Side-chain edits in a minibinder against a Bacteroidaceae metallo-hydrolase

The target is a metallo-hydrolase of the metallo-β-lactamase fold from Bacteroidaceae, possibly one domain of a larger protein. All structures and outcomes here are computational predictions, untested by experiment.

Target sequence: MKIKKFEFNMFPVNCYVLSDETKEAVIIDAGCFYEEEKQALKRYIDSNNLTVKHLLNTHLHLDHIFGNPFLLQEYGLKAEANQADEFWLEQAPAQSRMFGFQLPEAPVPLGKYICDGDIITF

Starting binder, 93 residues: SREERLASPARRALRAAQRELGPRVSLRLRRERDPRTGRRRRVLEIRKGGRRARVVAPGDDDDDGFDFLVSFLSSKSPEALARFIRFLLRRPQ

Backbone model:
Amino acid sequence: MKIKKFEFNMFPVNCYVLSDETKEAVIIDAGCFYEEEKQALKRYIDSNNLTVKHLLNTHLHLDHIFGNPFLLQEYGLKAEANQADEFWLEQAPAQSRMFGFQLPEAPVPLGKYICDGDIITF
Amino acid sequence: SREERLASPARRALRAAQRELGPRVSLRLRRERDPRTGRRRRVLEIRKGGRRARVVAPGDDDDDGFDFLVSFLSSKSPEALARFIRFLLRRPQ
């Protein structure tokens, strides 16, 4: 098991990429906001020939989801998260304006709900 | 008095962030009138010398924005919140 940690955005937030010898990977909390952050994540995935099986969010405050639209566009990944947090997605544009900036992209829907205690295998 | 108070966790987070930022940074939660709607709203004002930043949450009649601000402030470590406040202060006015 290899763990790559990124520190992303202005808040800031940790993003984790977990992978193993099979080259299958899981991304947790893709907070990439700036273009160079998005490209750094993409370069890591591509140059290591990773196949991302899951994109997970530990919670859905705006600072943890900035990169989800990018990963949907580049890899077709849809985030998986607890349904109880889903309401934050629709509030993210208003929250970014509260802090005086605009989201780089509009929030995208979750692909799957996960529950506390669920086991994610890859 | 009846002055505005953050929820206890958010107030603790702001005090801890104040320690990280030093005495020259001022953090104040204020109420003001929205000039477009006339409704009261809460504003976190951040000042350092001539620099100013504002985080505007909807007022008492729209608790969703203030609830988020409280949740956000209480979820951050003092170090992370201080880094974010410094980011806000560096932005153009």
């Amino acid at each position: 098991m290899k763990i790559k940690k990124f520190e992303f955005n202005m808040f800031p937030v940790n993003c984790y990429v977990l992978s193993d010898e099979t080259k299958e990977a899981v991304i947790i909390d893709a907070g990439c906001f700036y273009e160079e952050e998005k490209q750094a994540l993409k370069r890591y995935i591509d140059s290591n020939n990773l196949t991302v099986k899951h994109l997970l969010n530990t919670h859905l405050h705006l600072d943890h989801i900035f990169g989800n639209p990018f990963l949907l566009q580049e890899y077709g990944l849809k985030a998986e998260a607890n349904q109880a947090d889903e309401f934050w997605l629709e509030q993210a544009p208003a929250q970014s304006r509260m802090f005086g900036f605009q989201l780089p992209e509009a929030p995208v829907p979750l692909g799957k709900y996960i529950c506390d205690g669920d086991i994610i295998t890859f | 008095s009846r002055e505005e108070r953050l929820a206890s966790p958010a107030r603790r987070a702001l005090r801890a962030a104040q320690r990280e930022l030093g005495p020259r940074v001022s953090l104040r939660l204020r109420r003001e009138r929205d000039p477009r709607t006339g409704r009261r709203r809460r504003v976190l004002e951040i000042r350092k010398g001539g620099r100013r930043a504002r985080v505007v949450a909807p007022g008492d009649d729209d608790d969703d924005g203030f609830d988020f601000l409280v949740s956000f402030l209480s979820s951050k470590s003092p170090e992370a919140l201080a880094r974010f406040i410094r980011f806000l202060l560096r932005r153009p006015q």

The target site combines nonpolar loop residues (M10, F11, P12, F101) with helical ones (L62, W88, Q95, M98, F99), alongside H61 and the acidic E7 and D63. The binder faces it with strand 3, helices 2 and 3, and adjoining loops. All edits are to the binder and are made on the current lead, initially the starting design.

Round 1. Against the target, A80→W with R91→Y makes for a much worse predicted binder. A80, in helix 3, only grazes target F11 and P12, while loop residue R91 hydrogen-bonds to the backbone of target F99 and G100. The variant has no reliable bound pose. Tryptophan may crowd the interface, but the two edits cannot be separated.

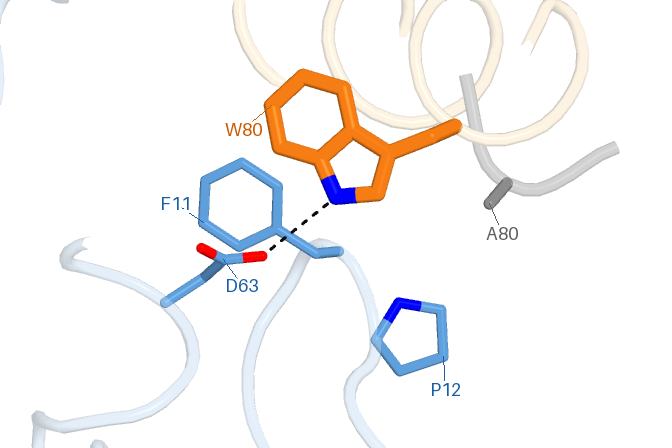
A80→W near target F11, P12 and D63, with the old side chain gray, the new one orange and target residues blue. Dashes in these pictures mark polar contacts in a single prediction; a bond that most other predictions lack is treated as absent in the text.

Round 2. The computed outcome for K76→H, relative to the current lead, is a loss. This loop lysine rests on target F11 and forms a salt bridge with D63. No dependable pose emerges with histidine, which is shorter and mostly neutral, and so probably a poor partner for the carboxylate.

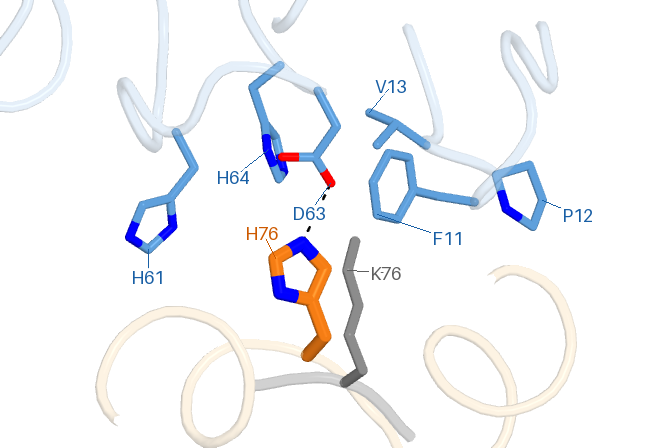
K76→H with target F11, P12, H61 and D63.

Round 3. With L69→I, the binder is predicted to be looser than the current lead. L69, in helix 2, has no persistent target contact, so contacts do not explain why the pose becomes uncertain. A β-branched side chain may suit the helix less well.

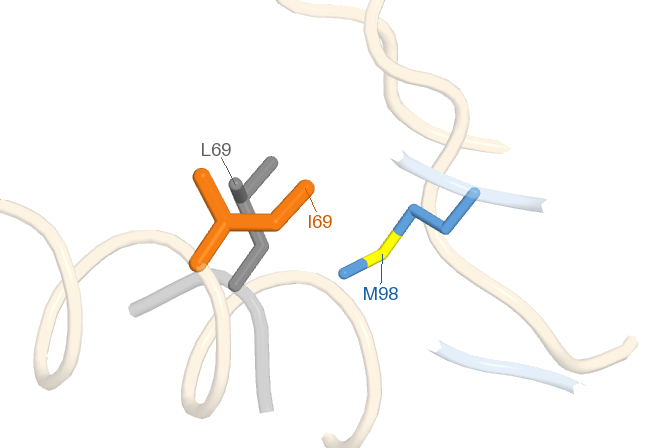
L69→I beside target M98.

Round 4. The F68→H edit compromises predicted affinity. From helix 2, F68 lies against target H61, L62, W88, Q95, M98 and F99, whereas the histidine variant cannot be placed with confidence. This largely nonpolar pocket seems to prefer the larger, hydrophobic ring.

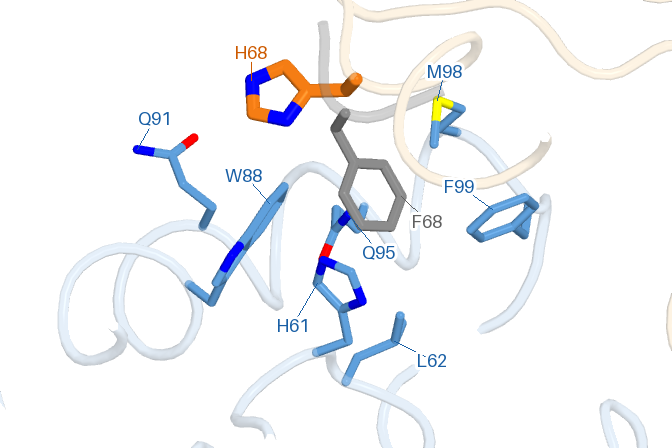
F68→H among target H61, L62, W88, Q95, M98 and F99.

Round 5. Modelling R24→D with F84→I suggests better binding, and the pair enters the current lead. Loop position 24 has no lasting target contact in either form. In helix 3, F84 touches target M10, F11 and F99, while I84 keeps only F11. The shorter contact list does not explain the gain, and neither edit can be credited alone.

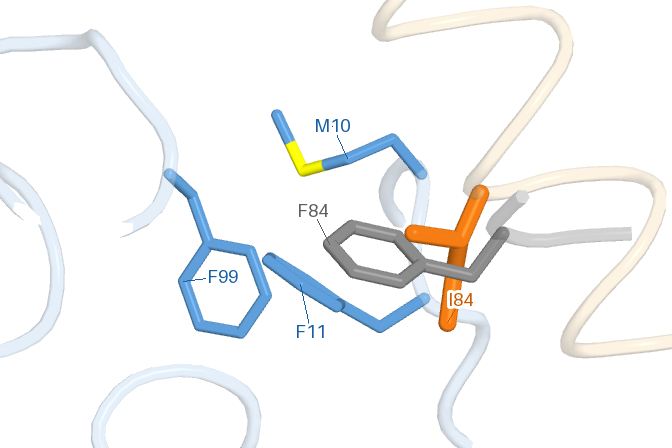
F84→I with target M10, F11 and F99.

Round 6. R91→L makes for a much better predicted binder and is carried forward. The arginine's hydrogen bonding to the backbone of target F99 and G100 disappears, and leucine makes no steady contact of its own. Elsewhere, binder F72 gains contact with target D63, and binder F87 with target F101. Removing the arginine may let helices 2 and 3 seat more favorably.

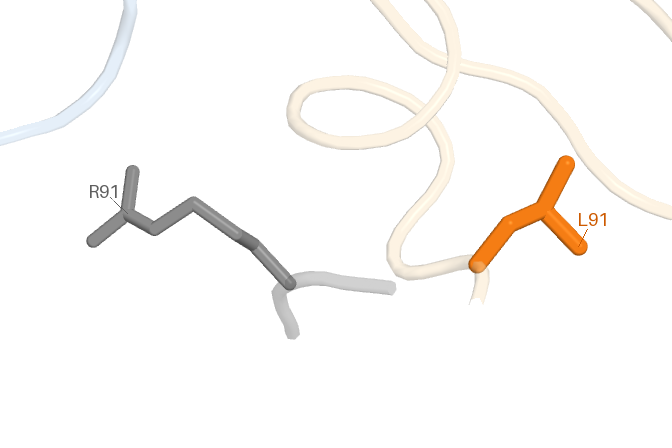
R91→L, with the old binder laid onto the new pose and no target residue close enough to draw.

Round 7. For P92→N, the computed outcome is a loss. Neither loop residue holds a target contact, although neighboring L91 now touches target G100. Contacts leave the loss unexplained, but proline may usefully restrain the end of the chain.

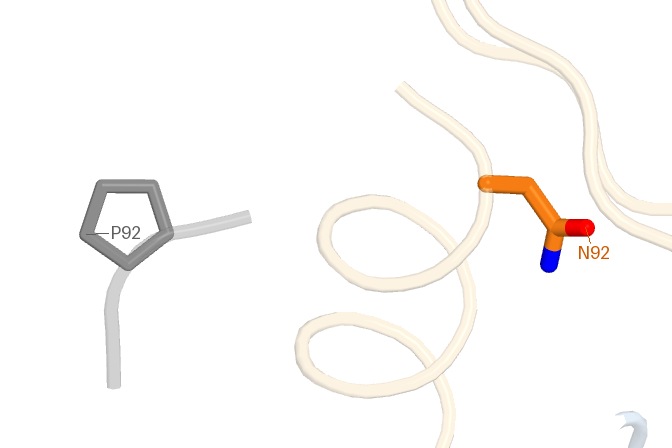
P92→N, with the old binder laid onto the new pose and no target residue near enough to show.

Round 8. With F72→K and I84→V, predicted binding is far looser. F72, in helix 2, lies against target F11, D63 and F99; lysine keeps the first two and forms a salt bridge with D63, but loses F99. V84 retains target F11 and adds a backbone hydrogen bond to M10. Despite further new contacts, binder F68 loses target Q95, M98 and F99, suggesting that polar gains do not repay lost hydrophobic packing.

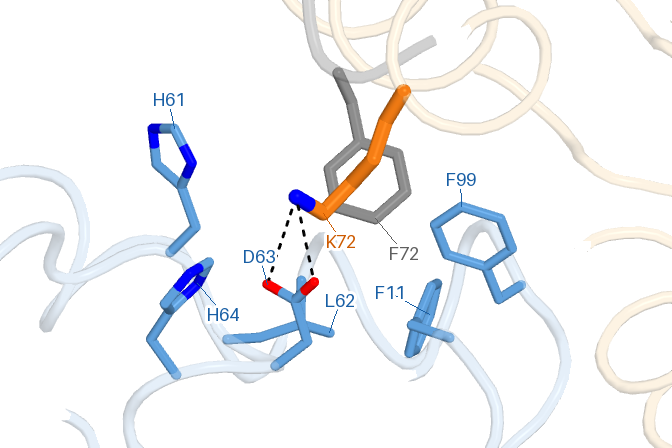
F72→K with target F11, H61, D63 and F99.

Round 9. The R28→A edit leaves predicted affinity about the same and is not adopted. This strand 1 position makes no steady target contact with either side chain, consistent with the neutral result.

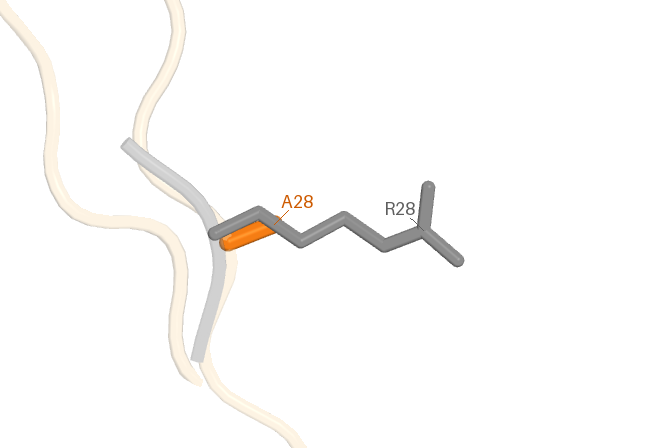
R28→A, with no target residue close enough to draw.

Round 10. Modelling L69→Q with K76→F suggests much poorer binding. In the current lead, L69 now lies against target M98 and F99, and K76 still pairs with D63. The variant has no credible pose. It puts a polar amide at a hydrophobic contact and removes a salt bridge, and either could be responsible.

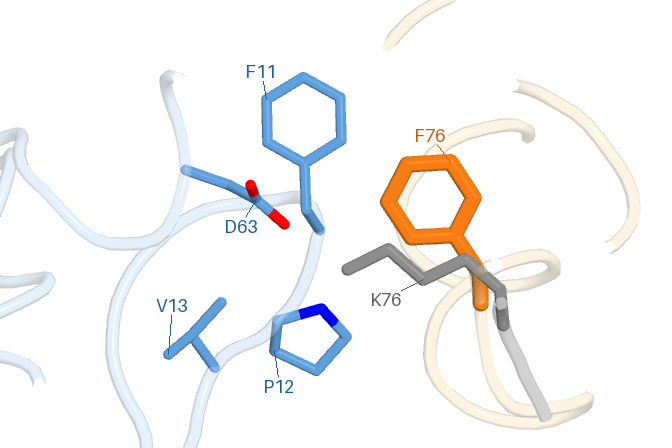
K76→F near target F11, P12, V13 and D63, with the variant laid onto the earlier design's pose.

Round 11. F72→L with F87→R makes for a much worse predicted binder. F72 contacts target F11, D63 and F99, while F87, in helix 3, lies against target M10 and F101. With both rings gone, no reliable pose remains. Leucine offers less surface and arginine brings charge to a nonpolar patch, though their separate effects are unknown.

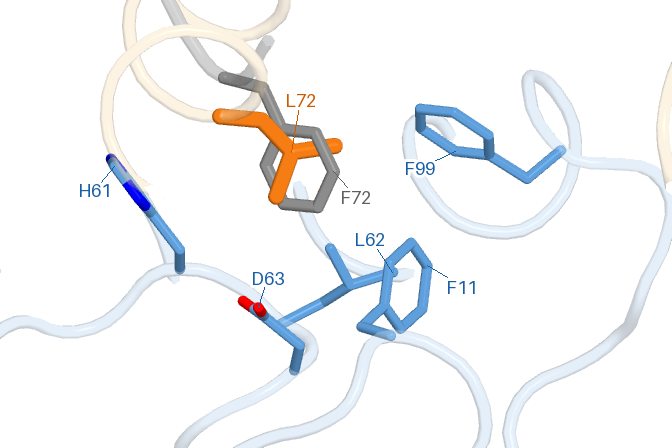
F72→L with target F11, H61, D63 and F99.

Round 12. The computed outcome for F72→K alone is a large loss. Lysine again forms a salt bridge with target D63 and now touches H61, but gives up F11 and F99. Binder L69 also loses target M98, and new contacts from binder F68 and K76 do not compensate. This edit is thus enough for a loss like that of round 8, probably because the ring ties together two target phenylalanines.

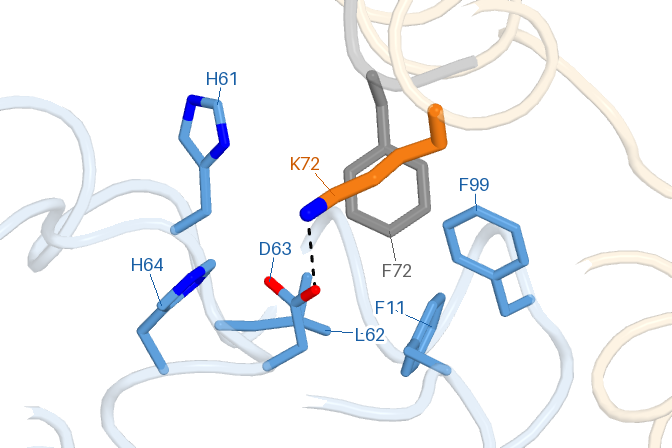
F72→K among target F11, H61, L62, D63 and F99.

Round 13. With L21→Y and R28→A, the binder is predicted to be tighter, and both edits join the current lead. Neither position 21, in helix 1, nor position 28 holds a target contact before or after. Since R28→A alone is neutral, the gain points to tyrosine or to the combination, perhaps acting through the binder's own fold.

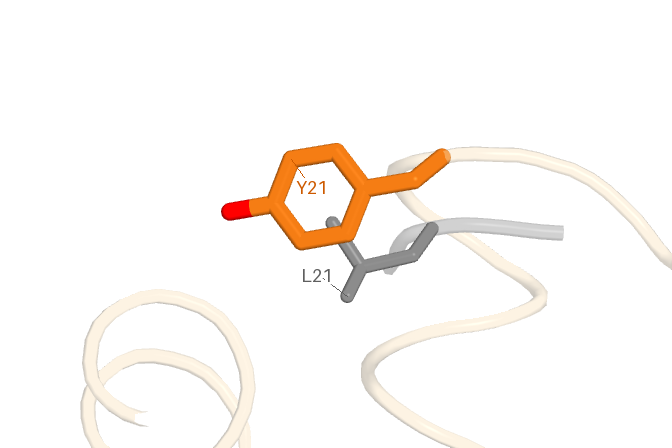
L21→Y, with no target residue near enough to show.

Round 14. Together, F68→M and F72→Y severely compromise predicted affinity. The two phenylalanines cover target F11, H61, D63, W88, Q95, M98 and F99, and the variant has no trustworthy pose. Methionine lacks the flat ring and tyrosine adds a hydroxyl that may be hard to bury, so either could disturb the fit.

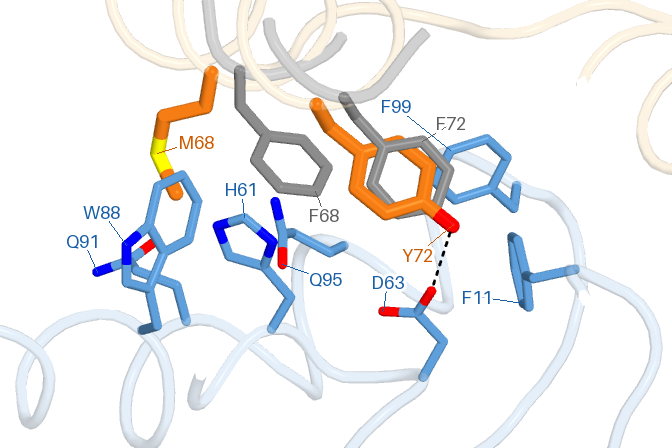
F72→Y and F68→M with target F11, H61, D63, W88, Q95 and F99.

Round 15. Modelling S74→E suggests essentially unchanged binding, and the current lead stands. Although it sits in helix 2, neither serine nor glutamate holds a target contact, which probably explains why the charge is tolerated.

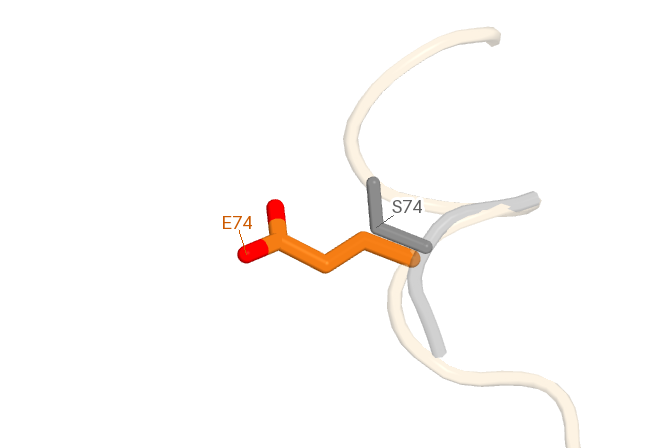
S74→E, with no target residue close enough to draw.

Round 16. A57→Y with F68→R makes for a much worse predicted binder. A57, in strand 3, only brushes target M98, while F68 occupies the pocket beside target W88, M98 and F99. The variant cannot be placed reliably. Charge in that pocket is a plausible cause, as is crowding by tyrosine.

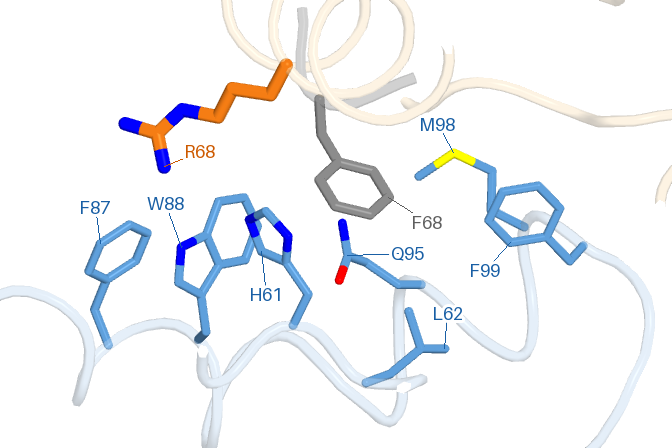
F68→R among target H61, L62, W88, Q95, M98 and F99.

Round 17. For F68→D with I84→F, the computed outcome is a loss. Aspartate gives up the pocket contacts and only grazes target Q91. The restored F84 reaches target F99 and F101 as well as F11, but binder R83 loses its salt bridge to target E7. The emptied pocket probably outweighs the added packing, although neither edit is isolated.

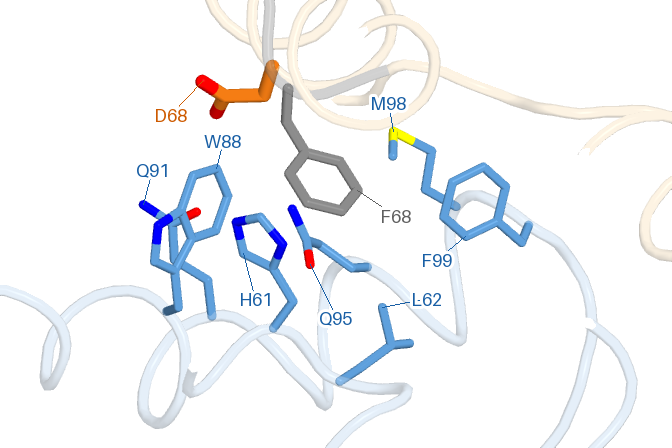
F68→D with target H61, W88, Q91, Q95, M98 and F99.

The best design overall is that of round 13, carrying L21→Y, R24→D, R28→A, F84→I and R91→L. It is predicted to bind far better than the starting design, with a confidently modelled interface.

Final binder: SREERLASPARRALRAAQREYGPDVSLALRRERDPRTGRRRRVLEIRKGGRRARVVAPGDDDDDGFDFLVSFLSSKSPEALARIIRFLLRLPQ

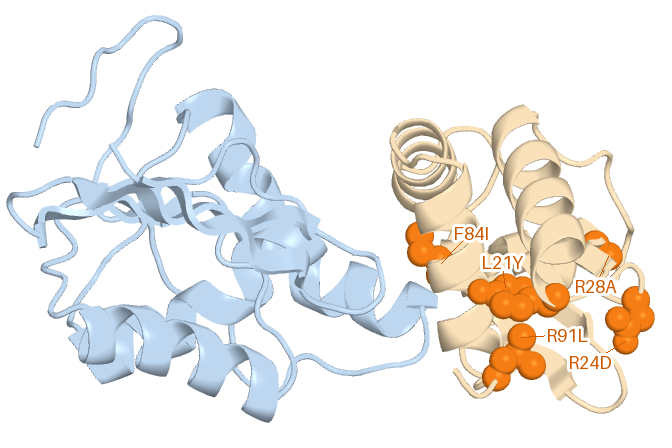
The final complex, with the target pale blue, the binder pale orange and side chains that differ from the start as orange spheres.

The predictions favor a hydrophobic face centered on two binder phenylalanines: F68 against target H61, W88, Q95, M98 and F99, and F72 spanning target F11 and F99. Binder V55, L69 and L88 add aliphatic packing around target M98 and F99, and the V56 backbone hydrogen-bonds to M98. Binder I84 covers target F11, and binder F87 covers M10 and F101. Positive charge suits the edges, where binder K76 pairs with target D63 and binder R83 with E7.

Away from that face, the predictions favor leucine over arginine at 91, proline at 92 and, tentatively, tyrosine at 21. They argue against polar or charged residues at 68 and 72, even when a salt bridge results, and against isoleucine at 69 or histidine at 76. Bulky residues at 57 and 80 are suspect, though tried only alongside other edits.